Changing a minibinder against D-malate degradation protein R

The target was D-malate degradation protein R from Gammaproteobacteria.

Target sequence: MDKLEAMRVYRHVVETQSFARASELLGLPRSTVSRMIKDLENSLAVQLLQRTTRKLSVTTDGQNYYAECKKILGDIAALESSFPGKAGQPRGRFKIGLPAVAGPALHFAGNTELYGALS

Starting binder sequence: SWNVIEIIMTKAEMRLFRADLKEYLRENGIEILKDEIKGNDVEIRASPTDAQREDLLRLIEETVAEVFRLNQ

A model of the two together, with the target as the first chain:
């Protein structure tokens, strides 16, 4: 199993909340997306997603895994963009610190994450 | 305590976003508590009011969506 590809697939499913839309964005069959996530869950021995008749839900383990996947994939993207033969430019982290509040979790697309920091 | 939002960007994108973010913060009377550049990283720290926080987060979300779309 290509773990990095499985992590990218998982991130897209979480962000779109849809196997169908993730399948379209990735250019992969829905059955392939579903199998890759199943294989990922089996390799981790945890359930990351729950499927009901009408809803896709991310488990607590799934949300934690998603947060870490974004960090790891972001680091890889930054590393790969540092090479002059690559199409991209050097990348880094833009950090924005705001006072913590209780309330709904922040939701951002792409290589974005939110976590608490010590002042 | 603090929430930290990290966005993966190119240096060119960071320069433009840093300028835009600082202008937004100044226009809204939000004090910039930290503005540091270290290697490939930038850190801006600010203390908006709760109401200003929501508008600022919307700006950040829009910028992230643009960066994400461009990097697909």

Every structure and binding outcome described here was predicted by computer, and none was measured.

1. The first variant made the change M14→Q in the starting binder, the initial parent sequence. M14, in the binder's first helix, had rested against the target's G92, R93 and F94. Predicted affinity stayed about the same, so the parent sequence was kept. Glutamine still touched F94 and hydrogen-bonded to the backbone of R93, perhaps trading some nonpolar contact for a polar one of similar value.

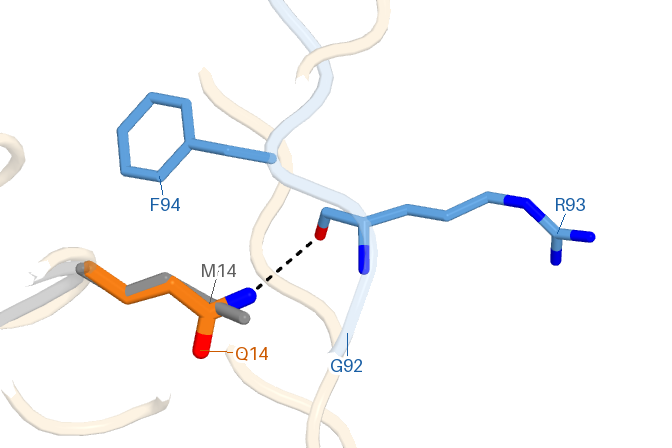
M14→Q beside target G92, R93 and F94, with the old binder overlaid on the new pose, the old side chain gray, the new one orange and target residues blue. Throughout, dashed lines are the polar contacts of just the one model drawn; the text counts only contacts that most of the models share.

2. E6→D and I7→R were made together in the binder's first strand. E6 had formed a salt bridge with target R93, touched K95 and hydrogen-bonded to Y115 and the backbone of E113, while I7 had paired its backbone with F94. The variant matched the parent sequence in predicted affinity and was set aside. In a shifted pose, D6 formed salt bridges with target K70 and R93, and R7 formed one with E15. Like-charge repulsion between R7 and target R11, plus the lost bonds to E113 and Y115, may have cancelled those gains.

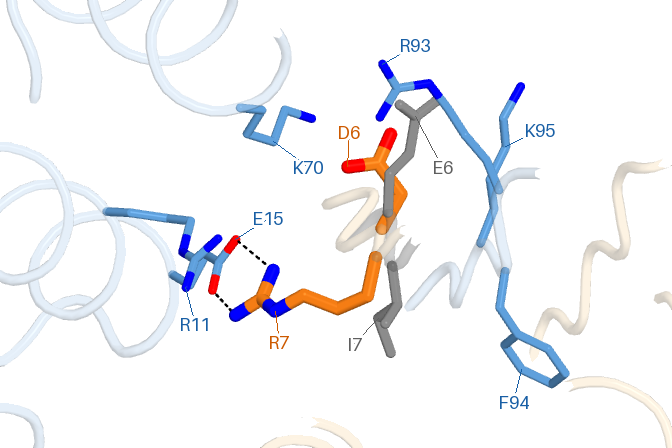
E6→D and I7→R with target R11, E15, K70, R93, F94 and K95, the old binder overlaid on the new pose.

3. This variant combined I8→P with M14→Q. In the first strand, I8 had touched target R91, R93 and N111 and shared a backbone hydrogen bond with N111; M14 had lain against G92, R93 and F94. Predicted affinity was essentially unchanged, and neither change was retained. Proline, which has no backbone NH, lost the link to N111 but accepted a hydrogen bond from R91. Q14 again bonded to the R93 backbone, and binder D41 gained a salt bridge with target K95, possibly making up the difference.

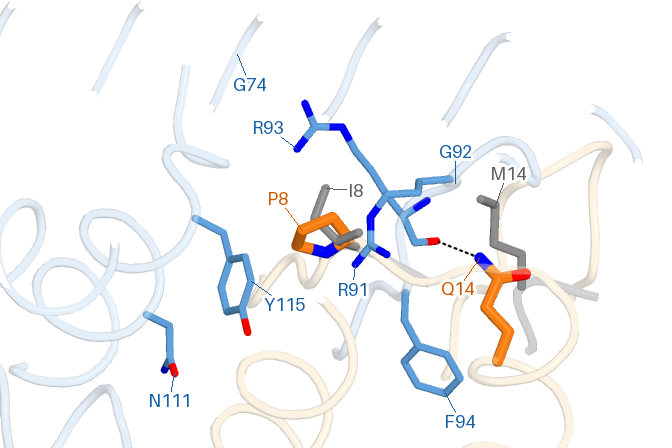
I8→P and M14→Q among target residues including R91, R93, F94 and N111.

4. F17→W in the first helix was paired with L56→K in the second. F17 had contacted the target's F94 and I96, and L56 its L98. There was no appreciable difference in predicted affinity, so the parent sequence stood. The pose shifted, with W17 touching F94 and L118 and K56 making no lasting contact. New contacts from binder E54 and L57 to target V101 may have helped offset the lost hydrophobic packing.

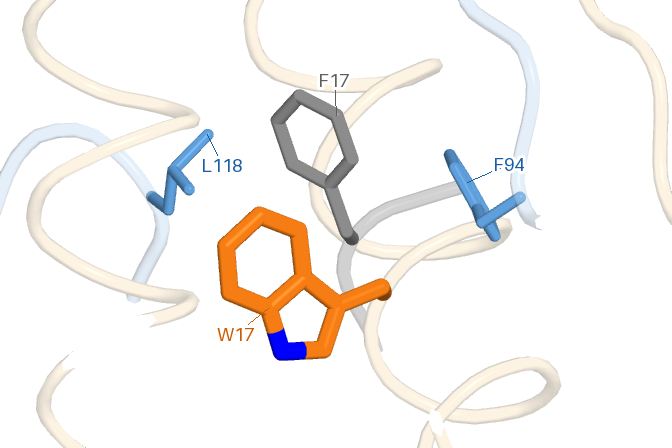
F17→W with target F94 and L118, the old binder overlaid on the new pose.

5. The change A19→Y replaced a small residue in the first helix that had made no consistent contact with the target. Predicted affinity was much higher, and this variant became the parent sequence. The tyrosine lay against A20, R21 and E24 on a target helix. Nearby, binder A12 now touched target L25, and binder R15 met E24 and hydrogen-bonded to its backbone. The large ring probably bridged a gap that alanine could not, establishing a second binding patch beyond the paired strands.

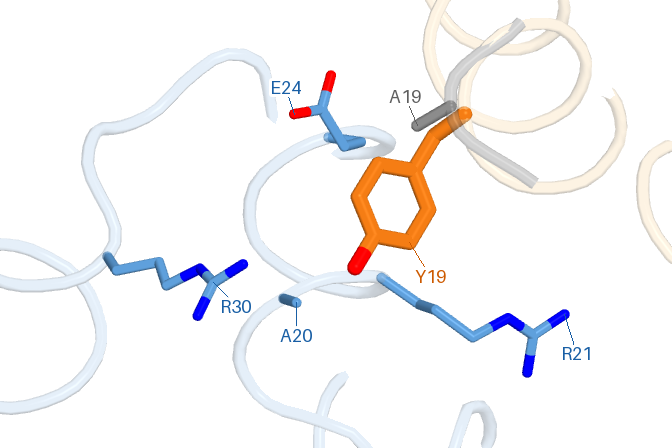
A19→Y with target A20, R21, E24 and R30, the old binder overlaid on the new pose.

6. Next came R15→F and E54→Q. R15, in the first helix, had hydrogen-bonded to the backbone of target E24 and L25 and touched E24 and G27; E54, in the second helix, had no stable target contact. The pair gave much lower predicted affinity and was dropped. Neither new residue engaged the target, and binder A12 and L16 lost hold of L25. Phenylalanine cannot supply arginine's hydrogen bonds, which made it the likelier cause, although this variant did not separate the two changes.

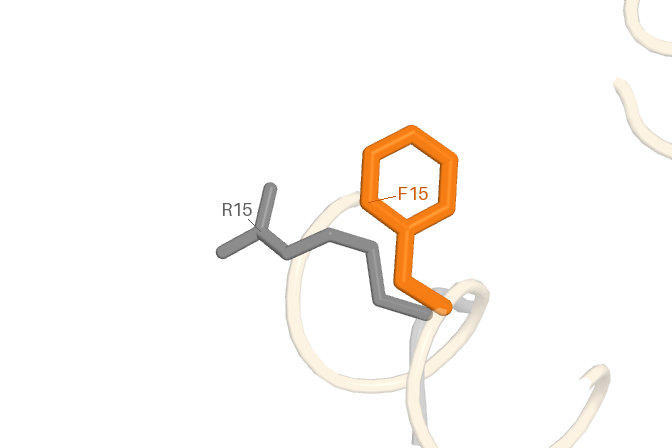
R15→F with the old binder overlaid on the new pose and no target residue near enough to draw.

7. R15→L was tried alone, replacing the arginine that had bonded to the backbone of target E24 and L25. Predicted affinity was far lower than for the parent sequence, which was kept. Leucine only grazed E24. Arginine's long side chain can donate hydrogen bonds to the exposed carbonyls at the end of a helix, and this result suggested that a hydrophobic residue could not stand in for it here.

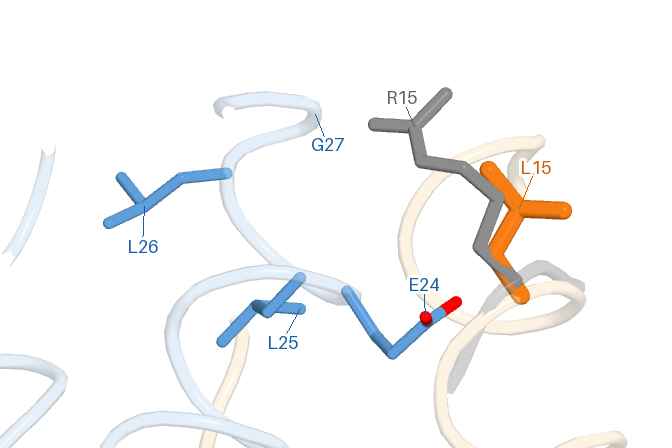
R15→L near target E24, L25, L26 and G27.

8. This variant joined T10→V with M14→Q. T10, in the loop after the first strand, had touched target Q89, and M14 had lain against G92, R93 and F94. Predicted affinity was higher, and both changes entered the parent sequence. V10 still touched Q89, while Q14 kept only the contact with F94, so the contacts did not explain the gain. M14→Q had been neutral in the starting binder, which pointed tentatively to valine or the combination, but T10→V was not tested alone.

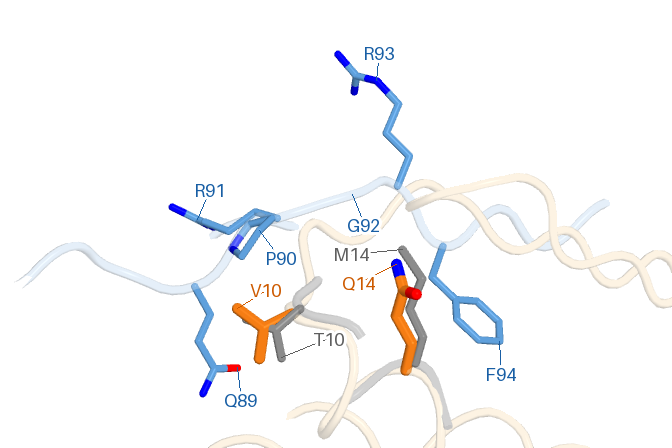
T10→V and M14→Q beside the target stretch from Q89 to F94.

9. V4→W and A12→L enlarged two side chains. V4, in the first strand, had touched target K95 and paired its backbone with Y115; A12, in the first helix, had touched L25. The result was a much lower predicted affinity, and the variant was discarded. W4 added contacts with target I96, G97 and Y115, and L12 still met L25, but binder R15 lost its hydrogen bonds to E24 and L25. Extra bulk at either position may have displaced the first helix enough to break them.

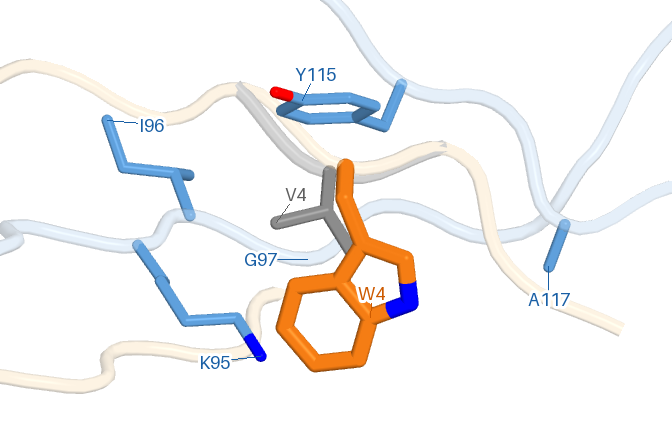
V4→W with target K95, I96, G97, Y115 and A117.

10. R53→F altered a residue in the second helix that had hydrogen-bonded to the backbone of target P99 and touched V101. Predicted affinity held roughly level, leaving the parent sequence in place. F53 nestled against the target's L98 and V101. On this nonpolar patch, packing from the ring apparently made up for the missing hydrogen bond.

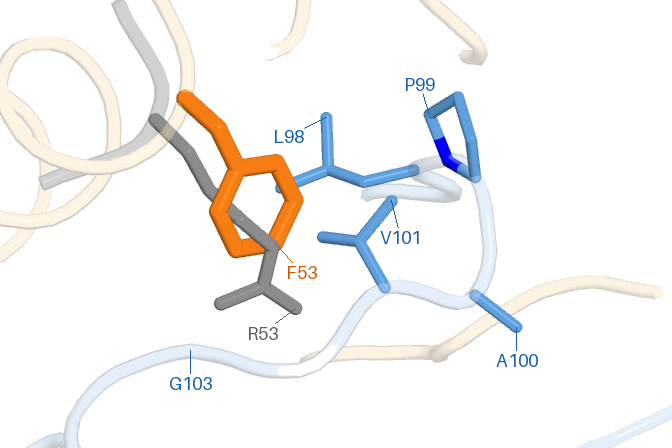
R53→F with target L98, P99, A100, V101 and G103.

11. R15→W and L16→V changed neighbors in the first helix. R15 had bonded to the backbone of target E24 and L25, and L16 had rested against R21 and L25. Far lower predicted affinity ruled the pair out. W15 touched target T16 and L25 without restoring the hydrogen bonds, and V16 touched R11 instead of leucine's former partners. Binder Y19 also lost R21 and E24, suggesting that the helix had slipped from its patch.

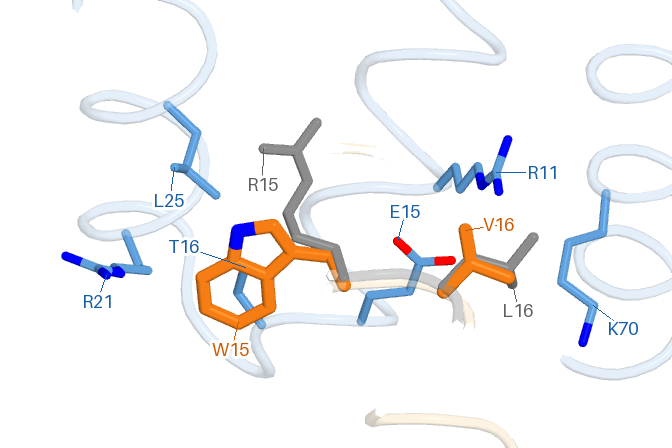
R15→W and L16→V with target R11, E15, T16, R21, L25 and K70, the old binder overlaid on the new pose.

12. L70→M was a conservative change near the end of the second helix, where leucine had leaned on target E15 and T16. Predicted affinity was much lower, so leucine stayed. Methionine only brushed those two residues, while binder N71 lost contact with target L25 and binder R15 lost its packing against E24. The branched, less flexible leucine may have braced the binder against this target helix, though the effect was large for such modest differences in contact.

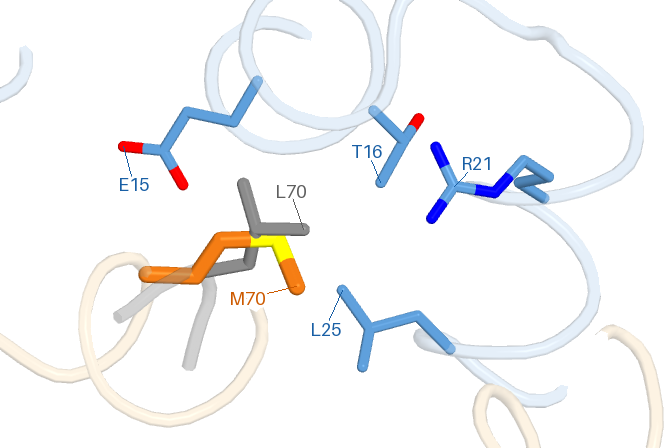
L70→M near target E15, T16, R21 and L25.

13. A12→Y and L16→K were combined in the first helix. Both original residues had touched target L25, and L16 had also touched R21. This variant came out far lower in predicted affinity and was not kept. Y12 met target H12 instead of L25, while K16 still reached L25 but put a positive charge close to R21. Binder R15 again lost its hydrogen bonds. Crowding at position 12, repulsion at position 16, or both could have been responsible.

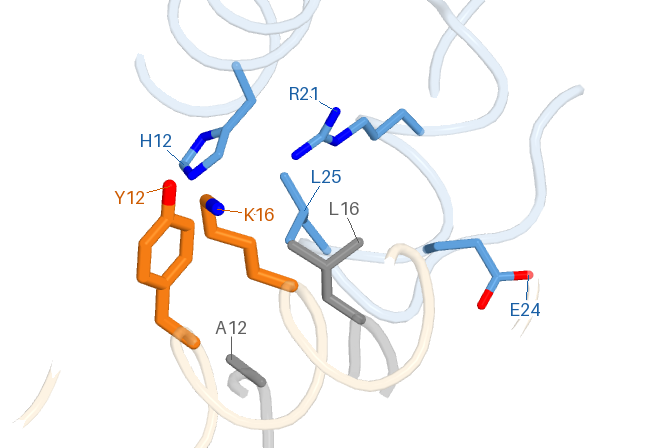
A12→Y and L16→K with target H12, R21, E24 and L25.

14. R15→H and L16→R replaced the arginine that had bonded to the target's E24 and L25 backbone and the leucine that had touched R21 and L25. The parent sequence was retained, as predicted affinity was much lower. Neither new residue settled against the target, and binder A12 and Y19 lost contacts too. Histidine was probably too short to mimic arginine, and a positive charge at position 16 may have been unwelcome near target R21.

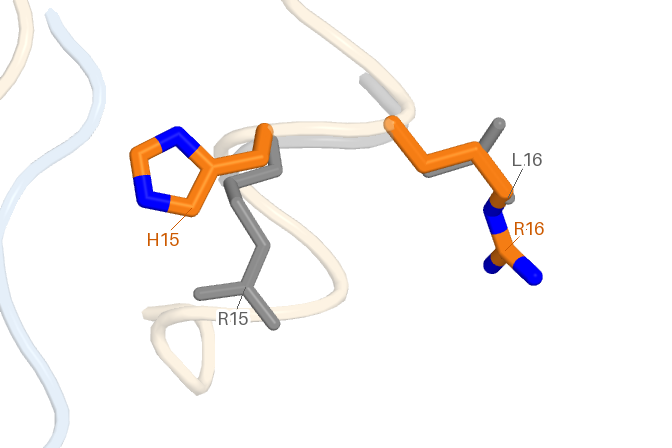
R15→H and L16→R with the old binder overlaid on the new pose and no target residue close enough to show.

15. E6→K reversed a charge in the first strand. E6 had formed a salt bridge with target R93, touched K95 and Y115, and paired its backbone with the like-charged E113. Predicted affinity hardly moved, and the change was not adopted. K6 kept the backbone bond and hydrogen-bonded to Y115, but now sat near the like-charged R93. With target charges of both signs nearby, either side chain probably faced a similar compromise.

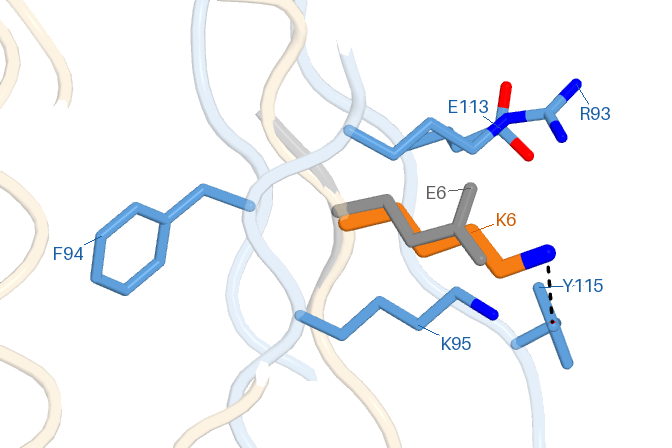
E6→K among target R93, F94, K95, E113 and Y115.

16. S1→H changed the binder's first residue, which had shared a backbone hydrogen bond with target A100. The variant and the parent sequence were comparable in predicted affinity, so serine remained. Histidine made the same bond and added nothing, consistent with a contact that relied on the main chain.

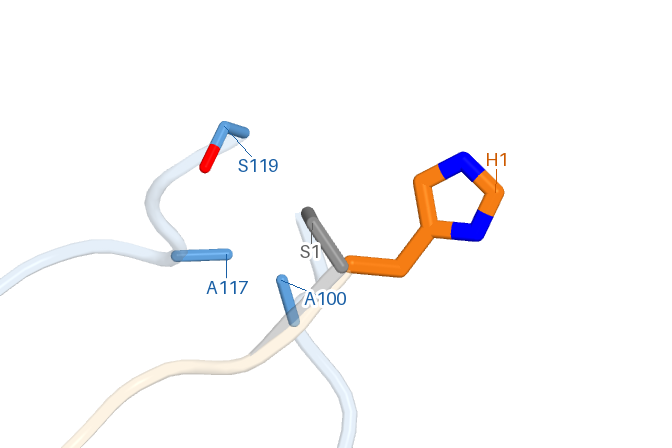
S1→H near target A100, A117 and S119.

17. M9→T was combined with A12→Y. M9, at the end of the first strand, had paired its backbone with target G92 and touched F94, while A12 had touched L25. Predicted affinity was far lower, and the variant was rejected. The complex could not be modelled with confidence, so no new contacts could be trusted. The outcome fit the earlier variants with a bulky residue at position 12, but shortening M9 could also have contributed.

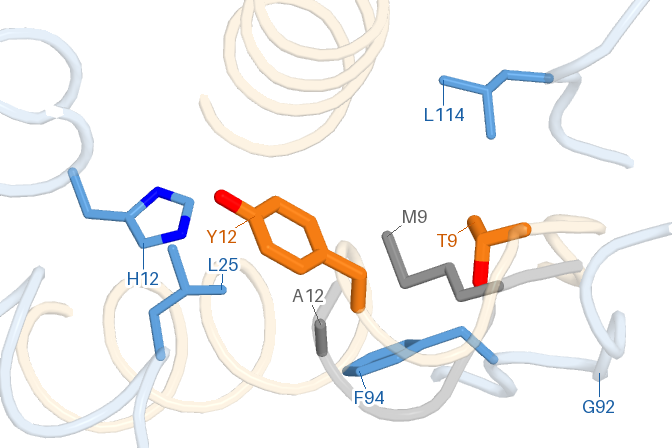
M9→T and A12→Y with target H12, L25, G92, F94 and L114.

18. V42→L lengthened a side chain in the binder's third strand. V42 had formed backbone hydrogen bonds with target R93 and K95 and touched F94. Predicted affinity was much the same, and the parent sequence was left alone. Leucine preserved all these contacts, suggesting that the site had room for another carbon but gained little from it.

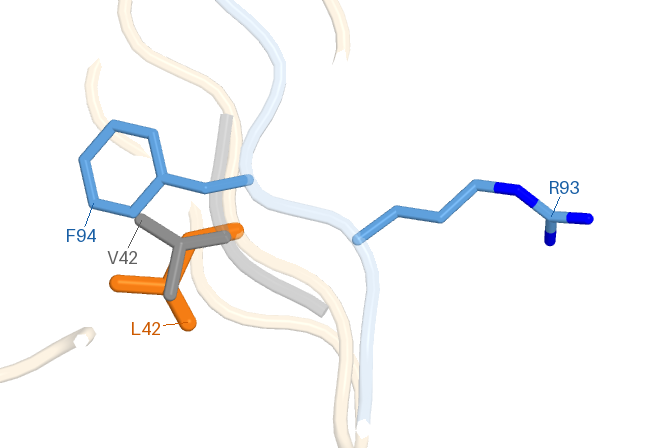
V42→L beside target R93 and F94.

19. S1→I was paired with E61→I. S1 had bonded to the backbone of target A100, and E61, in the second helix, had touched F108. The variant had much lower predicted affinity and was not carried forward. Both isoleucines kept those contacts, and I1 also packed against A100. However, binder W2, V4 and E6 lost their backbone hydrogen bonds to target A117, Y115 and E113, respectively. This unzipping of one side of the first strand probably explained the outcome, though it could not be assigned to either change.

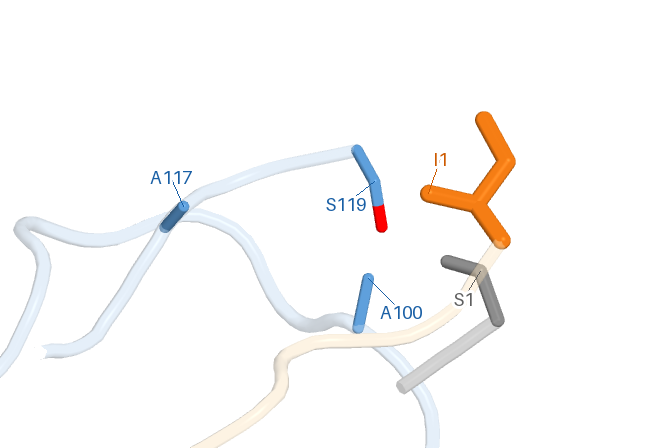
S1→I near target A100, A117 and S119.

The best design was variant 8, carrying T10→V, M14→Q and A19→Y. Its predicted affinity was much higher than that of the starting binder, and its interface was modelled with confidence.

Final binder sequence: SWNVIEIIMVKAEQRLFRYDLKEYLRENGIEILKDEIKGNDVEIRASPTDAQREDLLRLIEETVAEVFRLNQ

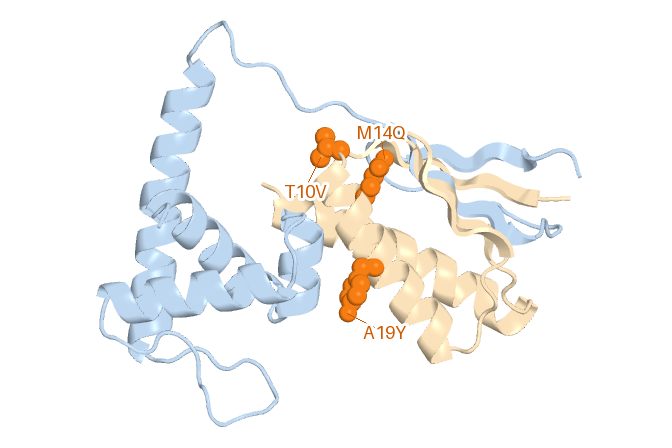
The whole final complex, with the target pale blue, the binder pale orange and the side chains that differ from the start as orange spheres.

The predictions favored a binder that completed the target's sheet. Binder residues 1 to 9 paired with target G92 to A100 on one side and N111 to A117 on the other, while binder V42, I44 and A46 added further backbone bonds. Hydrophobic side chains, including binder M9, F17, L21, L57 and I60, covered the target's F94, I96, L98 and F108. Several positions allowed a choice: glutamate or lysine at 6, valine or leucine at 42, arginine or phenylalanine at 53, and serine or histidine at 1.

The target helix running from E15 to L25 was more selective. There the predictions favored tyrosine at binder position 19 to reach A20, R21 and E24, arginine at 15 to bond to the E24 and L25 backbone, and leucine at 70 against E15 and T16. A small residue at 12 and leucine at 16 also appeared preferable, though these positions were only changed alongside others. The changes to avoid were those that replaced R15 or L70, added bulk at 12, put a positive charge at 16 near target R21, or loosened the first strand's backbone pairing.